# Mutating a minibinder against a phage baseplate plug protein

The target was a phage baseplate plug family protein from Telmatospirillum sp. J64-1.

Target sequence: MSFYDIPLSGLPESFTIRLGGQDYRLTLRWCDAPEGGWLLDLAEAEGATLAAGLPLLPGVDLLAGHAHLGVGGKLWCHSPGGLPPGPGDLGTSAQLIFETDDEEDMP

Starting binder sequence: SFFPSINARGAMRLAGRVTVVELEPIEGDTRVVILTVEASPEAVDRAFDRLRRQYPGFEIEMTILAVDGNTTVVRVRYRPR

Computed backbone of the complex, before any changes:
């Protein structure tokens, strides 16, 4: 297995990224509400939404309920104290990590 | 956090829009990101100089992999000193 550090700007953003041999669009959004926080949307590179509103919760695979999408790995949030990242934490103290079981993805 | 890191993407945003991210596996304490930036190589060089000054506790290397029109593809390799 391999681990990959997904670089984040620390701001709400959208970008194309290759995960598990496929291209996706990731969107990071901040929901300013009591049960809010950082949310992740996952889409096909061509725009079709695959999963939306995935909360960045440390210690769980963010894609666990979405195995049918076939992303080919697990997506982790690492954050200080094991707490959900605050509005200024992404790309500094908090990180998004992709973990592959990547023998199947190698040429 | 799990490892100390740097905000390479935030730094490159000062040069131009970052449209594509590619990754290489984490190897020990070393991380690599490949960024496609809508900026000239000169603007990317300036953003990289700022990144190095912002993170003096890191060894940071940048390699320009391609320049095509107003797009520069950079590979940024970084590790704690």
């Amino acid at each position: 297995m391999s681990f990959y550090d997904i670089p984040l700007s620390g701001l709400p953003e959208s970008f194309t990224i290759r995960l598990g041999g496929q291209d996706y669009r990731l969107t990071l959004r901040w929901c300013d509400a009591p049960e809010g926080g950082w949310l992740l949307d996952l889409a096909e590179a061509e725009g079709a939404t695959l999963a939306a509103g995935l909360p960045l919760l440390p210690g769980v695979d963010l894609l666990a309920g979405h195995a049918h999408l076939g992303v080919g790995g697990k997506l982790w949030c690492h954050s200080p104290g094991g707490l959900p990242p605050g509005p200024g934490d992404l790309g500094t103290s908090a990180q998004l990590i992709f973990e592959t079981d990547d023998e199947e993805d190698m040429p | 956090s799990f490892f100390p890191s740097i905000n390479a993407r935030g730094a490159m945003r000062l040069a131009g829009r970052v449209t594509v991210v590619e990754l290489e596996p984490i190897e020990g304490d070393t991380r690599v990101v490949i960024l496609t930036v809508e900026a000239s190589p000169e603007a990317v060089d300036r953003a990289f100089d700022r990144l190095r000054r912002q993170y003096p506790g890191f060894e940071i290397e940048m390699t320009i992999l391609a320049v095509d029109g107003n797009t520069t593809v950079v590979r940024v390799r970084y590790r704690p000193r």

All structures and binding outcomes here came from computational predictions, not measurements.

## R9F

The R9F mutant was set against the starting design, and its predicted binding was superior. In the binder's first helix, Arg9 had rested against target Pro7 and Phe15 and formed a salt bridge with Glu13. Phenylalanine gave up the charge pairing but touched all those residues, as well as target Leu8 and Ser9. This largely nonpolar patch apparently rewarded hydrophobic coverage more than a salt bridge. R9F was carried forward.

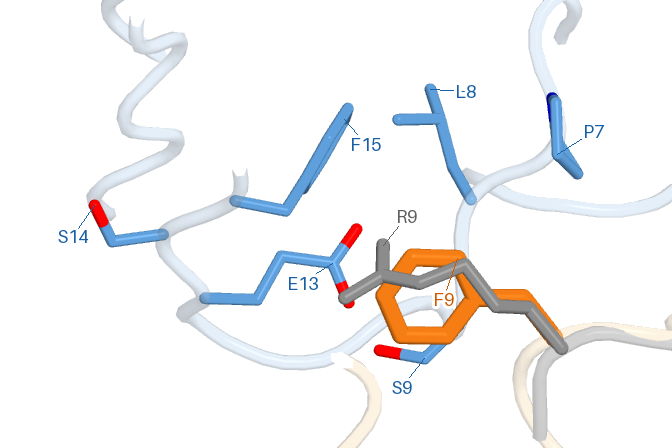
R9F, with the old side chain in gray, the new one in orange, and target residues including Pro7, Glu13 and Phe15 in blue. Only one of the repeated predictions is pictured each time, with dashes for its possible hydrogen bonds; the text goes by what most predictions agree on, which may be fewer bonds.

## L23F and I26F

In silico, L23F with I26F lowered affinity sharply. Binder Leu23, in the first strand, had nestled among target Tyr4, Ile6 and Ile17, while loop residue Ile26 lay along target Phe3, Tyr4 and Asp5. The mutant could not be placed reliably on the target and was discarded. Aromatic rings may have been too bulky at either site or both.

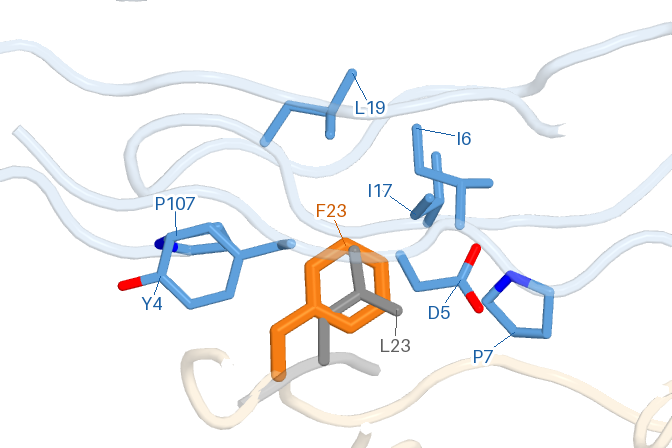
L23F beside target Tyr4, Ile6 and Ile17.

## S5A, V20Y and Q54E

Together, S5A, V20Y and Q54E made predicted binding stronger. In the binder's opening loop, Ala5 exchanged serine's hydrogen bond to target Asp5 for packing against Gln95. In the first strand, Val20 had only grazed target Thr16, whereas the longer Tyr20 lay against Thr16 and Asp23 and hydrogen-bonded to the latter. Binder Val21 also gained a backbone hydrogen bond with target Arg18. Position 54, in the second helix, made no lasting contact either way. Tyrosine's reach offered a plausible explanation, although no mutation was tested alone. All three were kept.

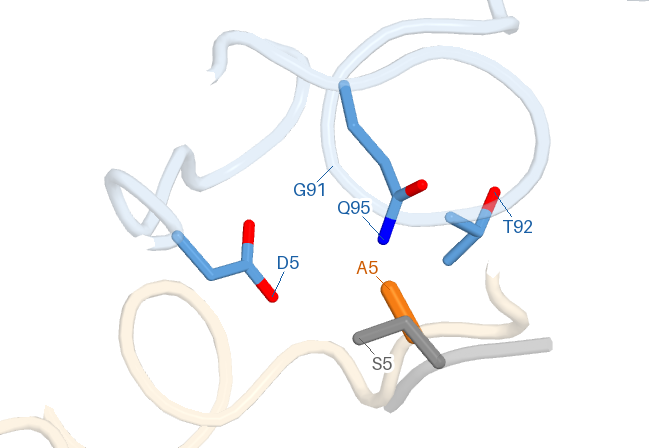
S5A near target Asp5, Thr92 and Gln95.

## A5D and I26L

Compared with the best design so far, the mutant carrying A5D and I26L was predicted to bind far less well. Aspartate lost alanine's packing on target Gln95 and may have been repelled by target Asp5. Leu26 preserved the backbone bond and packing with target Phe3 but no longer covered Tyr4 or Asp5. Hydrogen bonds from binder Asn7 and Tyr78 also disappeared. Despite some new packing elsewhere, the pair was rejected.

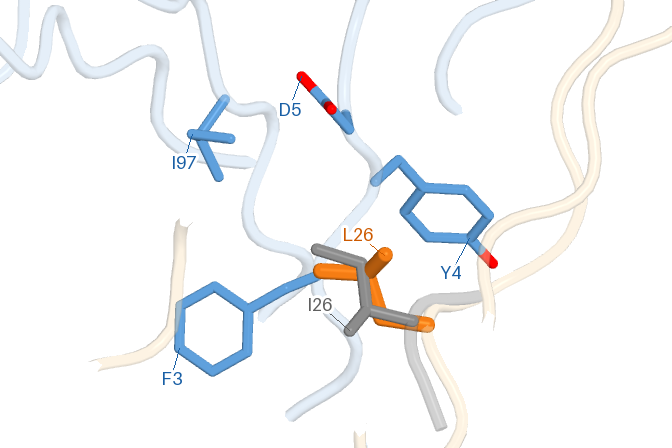
I26L alongside target Phe3, Tyr4 and Asp5.

## V33A and L35W

V33A with L35W left computed affinity about the same. Within the binder's second strand, Ala33 lost valine's contact with target Pro7, while Trp35 settled against that proline, which leucine had scarcely reached. One hydrophobic contact seemed to replace another, and neither mutation was retained.

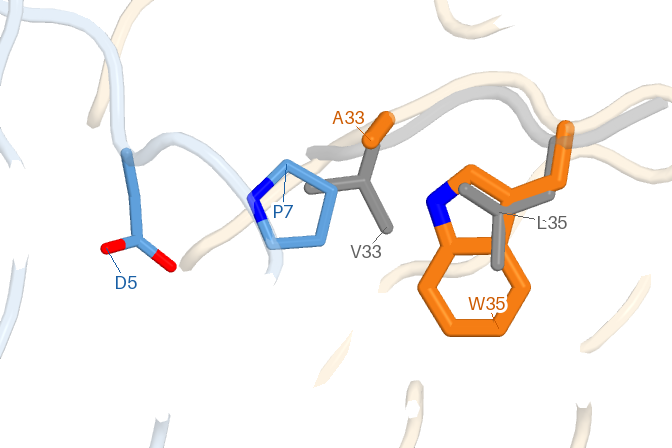
V33A and L35W with target Asp5 and Pro7.

## A5S, E27R and Y78M

The combination of A5S, E27R and Y78M made modelled binding weaker. Restoring binder Ser5 loosened the contact with target Gln95 without recovering the original hydrogen bond. In the fourth strand, Met78 lacked tyrosine's hydroxyl and lost its bond to target Asp5, while loop position 27 remained unengaged. Either loss could have mattered, and the set was dropped.

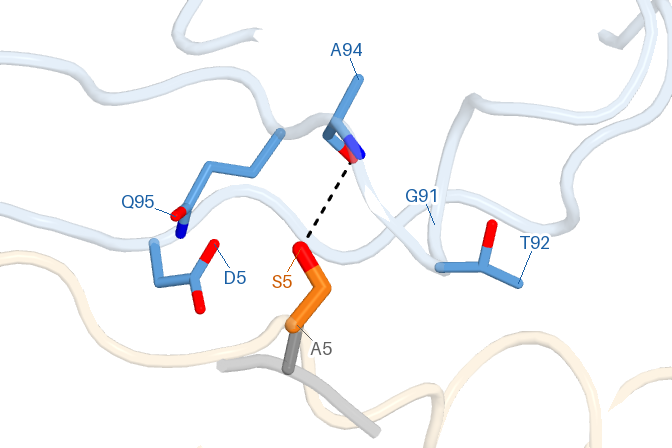
A5S among target Asp5, Thr92, Ala94 and Gln95.

## V21T

Against the best design so far, V21T was inferior in predicted binding. Binder Val21, in the first strand, sat among target Pro7, Phe15 and Ile17 and paired its backbone with Thr16 and Arg18. Threonine kept these contacts, but the binder shifted, and its Phe3 and Ala5 lost their interactions with target Gln95. Because threonine resembles valine in size, the likely cost was placing a hydroxyl in nonpolar surroundings. Valine stayed.

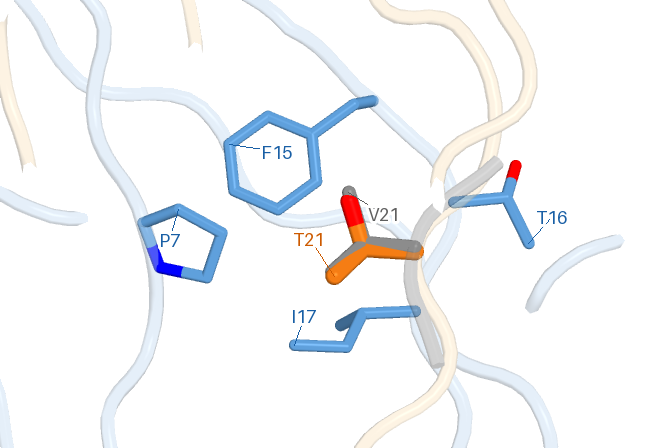
V21T facing target Pro7, Phe15, Thr16 and Ile17.

## I6L, N7A and V21S

In silico, I6L, N7A and V21S greatly reduced affinity. No dependable arrangement of the complex emerged, so only the former contacts offered clues. In the binder's opening loop, Ile6 had merely brushed target Gly91, but Asn7 had hydrogen-bonded to the backbone of target Ser9. Alanine removed that amide side chain, while serine made position 21 smaller and polar. The result was consistent with V21T, though the causes could not be separated, and all three mutations were discarded.

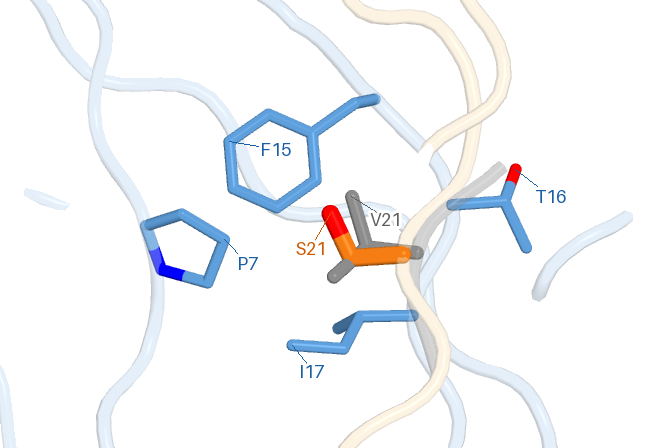
V21S with target Pro7, Phe15 and Ile17.

## N7H, L23V and E24A

N7H, L23V and E24A jointly weakened predicted binding. Binder His7 kept the bond to target Ser9 and moved its packing to Gly91 and Thr92, while first-strand position 24 stayed peripheral. The shorter Val23 retained target Tyr4 but lost Asp5, Ile6 and Ile17, and binder Tyr78 lost its hydrogen bond. An underfilled site at position 23 was a reasonable inference. The mutant was set aside.

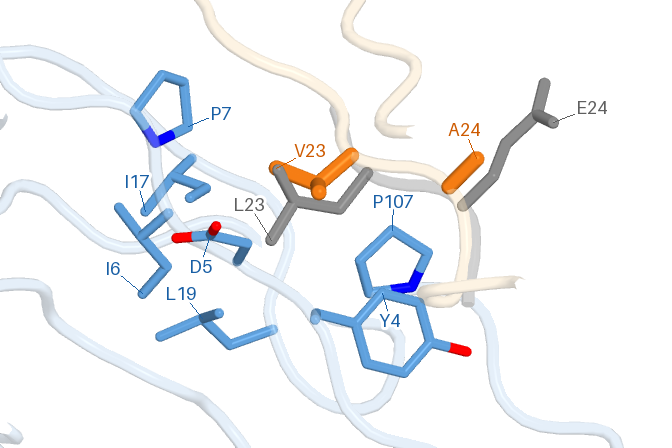
L23V and E24A near target Tyr4, Ile6 and Ile17.

## F9M and L14A

The mutant bearing F9M and L14A surpassed the best design so far in predicted binding. Binder Met9 still covered target Pro7, Leu8, Ser9 and Phe15 but no longer touched Glu13, and binder Asn7 gained packing against target Thr92. A flexible hydrophobic chain may have fitted the patch better than a rigid ring. Position 14, in the same helix, had no stable target contact before or after, but an indirect contribution remained possible. Both mutations were adopted.

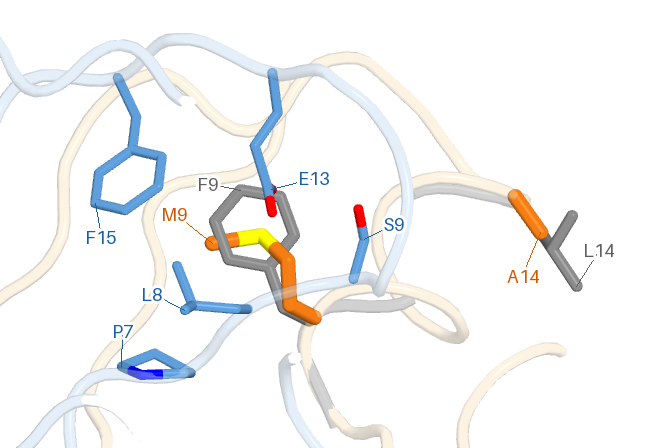
F9M and L14A with target Pro7, Leu8, Ser9 and Phe15.

## E24K and L35P

E24K with L35P was expected to lower affinity substantially. Binder Lys24, like glutamate, only skimmed target Tyr4, and Pro35 lost a marginal contact with target Pro7. Elsewhere, binder Val21 lost its packing on target Ile17 and its backbone bond with Arg18. Proline lacks the amide hydrogen used in strand pairing, so it may have distorted the sheet supporting the interface. Neither mutation was kept.

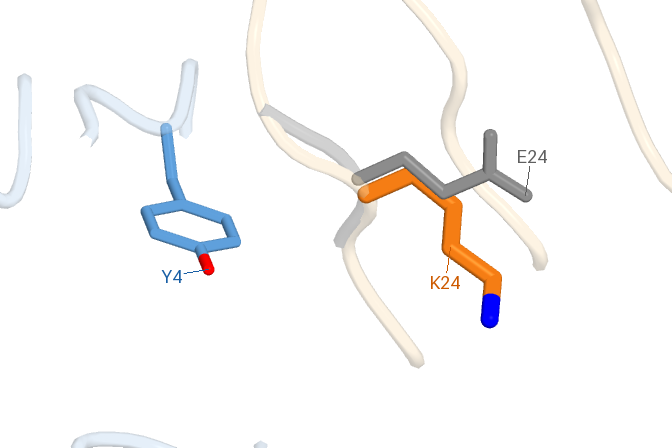
E24K next to target Tyr4.

## M9Y and T19Y

M9Y and T19Y made computed binding much weaker. Binder Tyr9 kept methionine's partners and added packing and a hydrogen bond with target Glu13, while first-strand Tyr19 preserved the backbone bond with target Thr16. Binder Asn7 lost contact with target Thr92, and binder Arg13 its bond to target Ser9. These mixed changes did not explain so large a decline, and the pair was rejected.

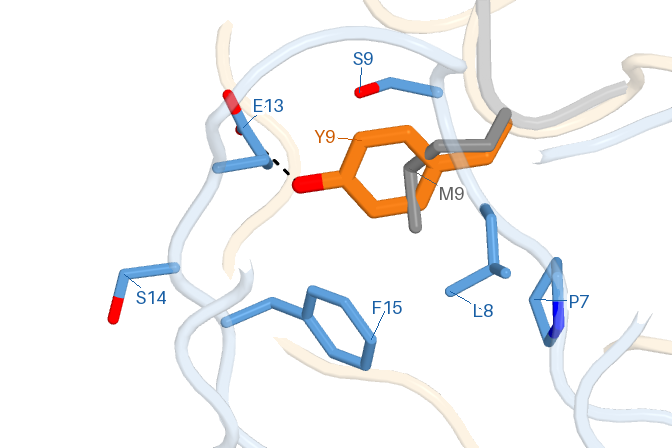
M9Y beside target Pro7, Glu13 and Phe15.

## I6P and E27R

Set against the best design so far, I6P with E27R was indistinguishable in predicted binding. Both lay in binder loops. Ile6 had lightly touched target Gly91 and Thr92, Pro6 brushed only Gly91, and position 27 still had no steady partner. Little changed at the interface, and the pair was not adopted.

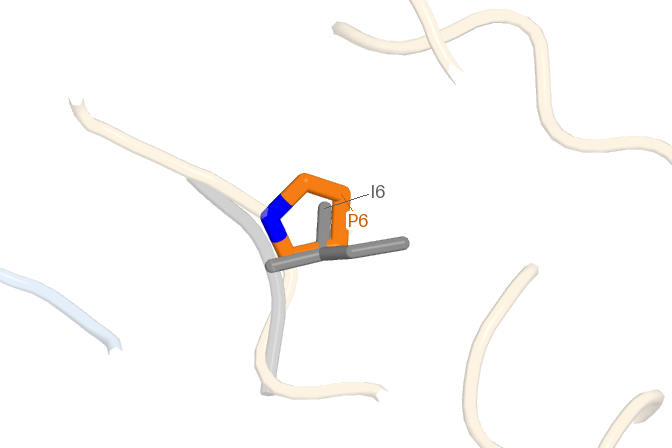
I6P, with no target residue close enough to be drawn.

## F3P

In silico, F3P did not appreciably alter affinity. This binder loop residue kept its backbone hydrogen bond to target Gln95, suggesting that the aromatic ring was dispensable. New contacts from binder Phe2 and Arg31 brought no clear advantage, so phenylalanine remained.

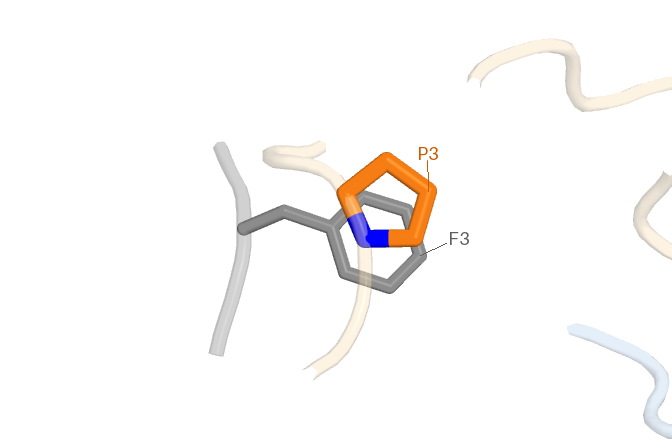
F3P, with no target residue within drawing range.

## I6P

Alone, I6P made predicted binding essentially no different. Proline again just reached target Gly91, while binder Ala5 and Arg31 gained hydrogen bonds to target Thr92 and Gln95, respectively. The loop appeared to tolerate proline without profiting from it, and Ile6 stayed.

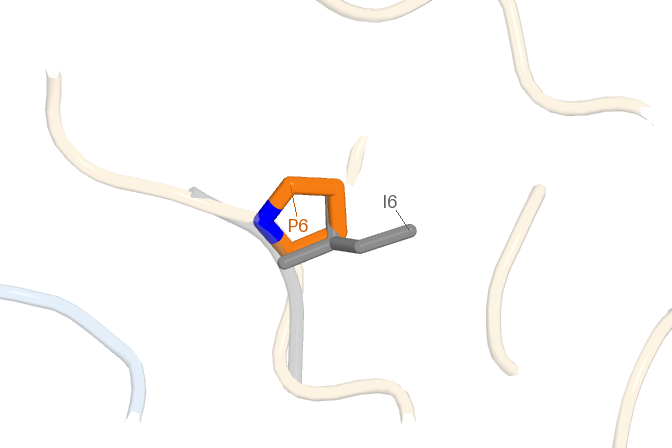
I6P, shown without target residues because none lay near enough.

## E27R and E59R

The mutant combining E27R and E59R roughly matched the best design so far in modelled binding. Neither binder position 27, in a loop, nor position 59, in the third strand, engaged the target consistently with either charge, which probably explained the indifference. Neither reversal was carried forward.

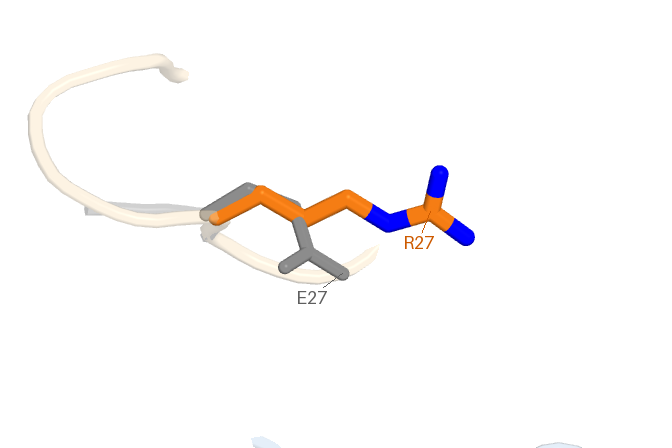
E27R, with no target residue near enough to appear.

## What the predictions favored

The best design overall carried S5A, R9M, L14A, V20Y and Q54E. Its interface was confidently modelled, and its predicted binding was far better than that of the starting design.

Final binder sequence: SFFPAINAMGAMRAAGRVTYVELEPIEGDTRVVILTVEASPEAVDRAFDRLRREYPGFEIEMTILAVDGNTTVVRVRYRPR

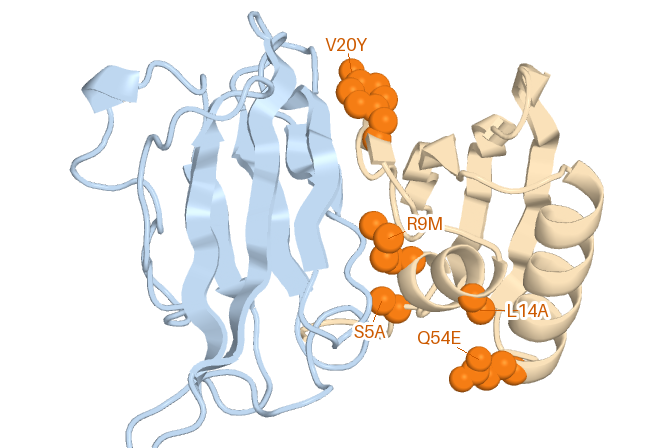
The final complex, with the target in pale blue, the binder in pale orange and side chains that differ from the start as orange spheres.

The predictions favored a binder strand that paired its backbone with target Thr16 and Arg18 through positions 19 and 21, backed by well-fitted hydrophobic side chains. Valine at 21 and a nonpolar residue at 9, methionine or phenylalanine, suited the patch around target Pro7 and Phe15. Binder Leu23 and Ile26 continued the packing along target Phe3 to Ile6. Every mutant that altered either fared worse, although each carried other mutations too.

Around this core, the favored design placed a small alanine at position 5 against target Gln95. It also had hydrogen bonds from binder Tyr20 to target Asp23, from binder Asn7 to target Ser9 and from binder Tyr78 to target Asp5, which formed a salt bridge with binder Arg31 as well.

The clearest feature to avoid was a polar side chain at binder position 21. Combined mutations also cast doubt on aspartate at 5, methionine at 78, proline in the second strand, and tyrosines at 9 and 19 together. The substitutions tried at positions 3 and 59, proline at 6 and arginine at 27 could be tolerated but offered no predicted gain.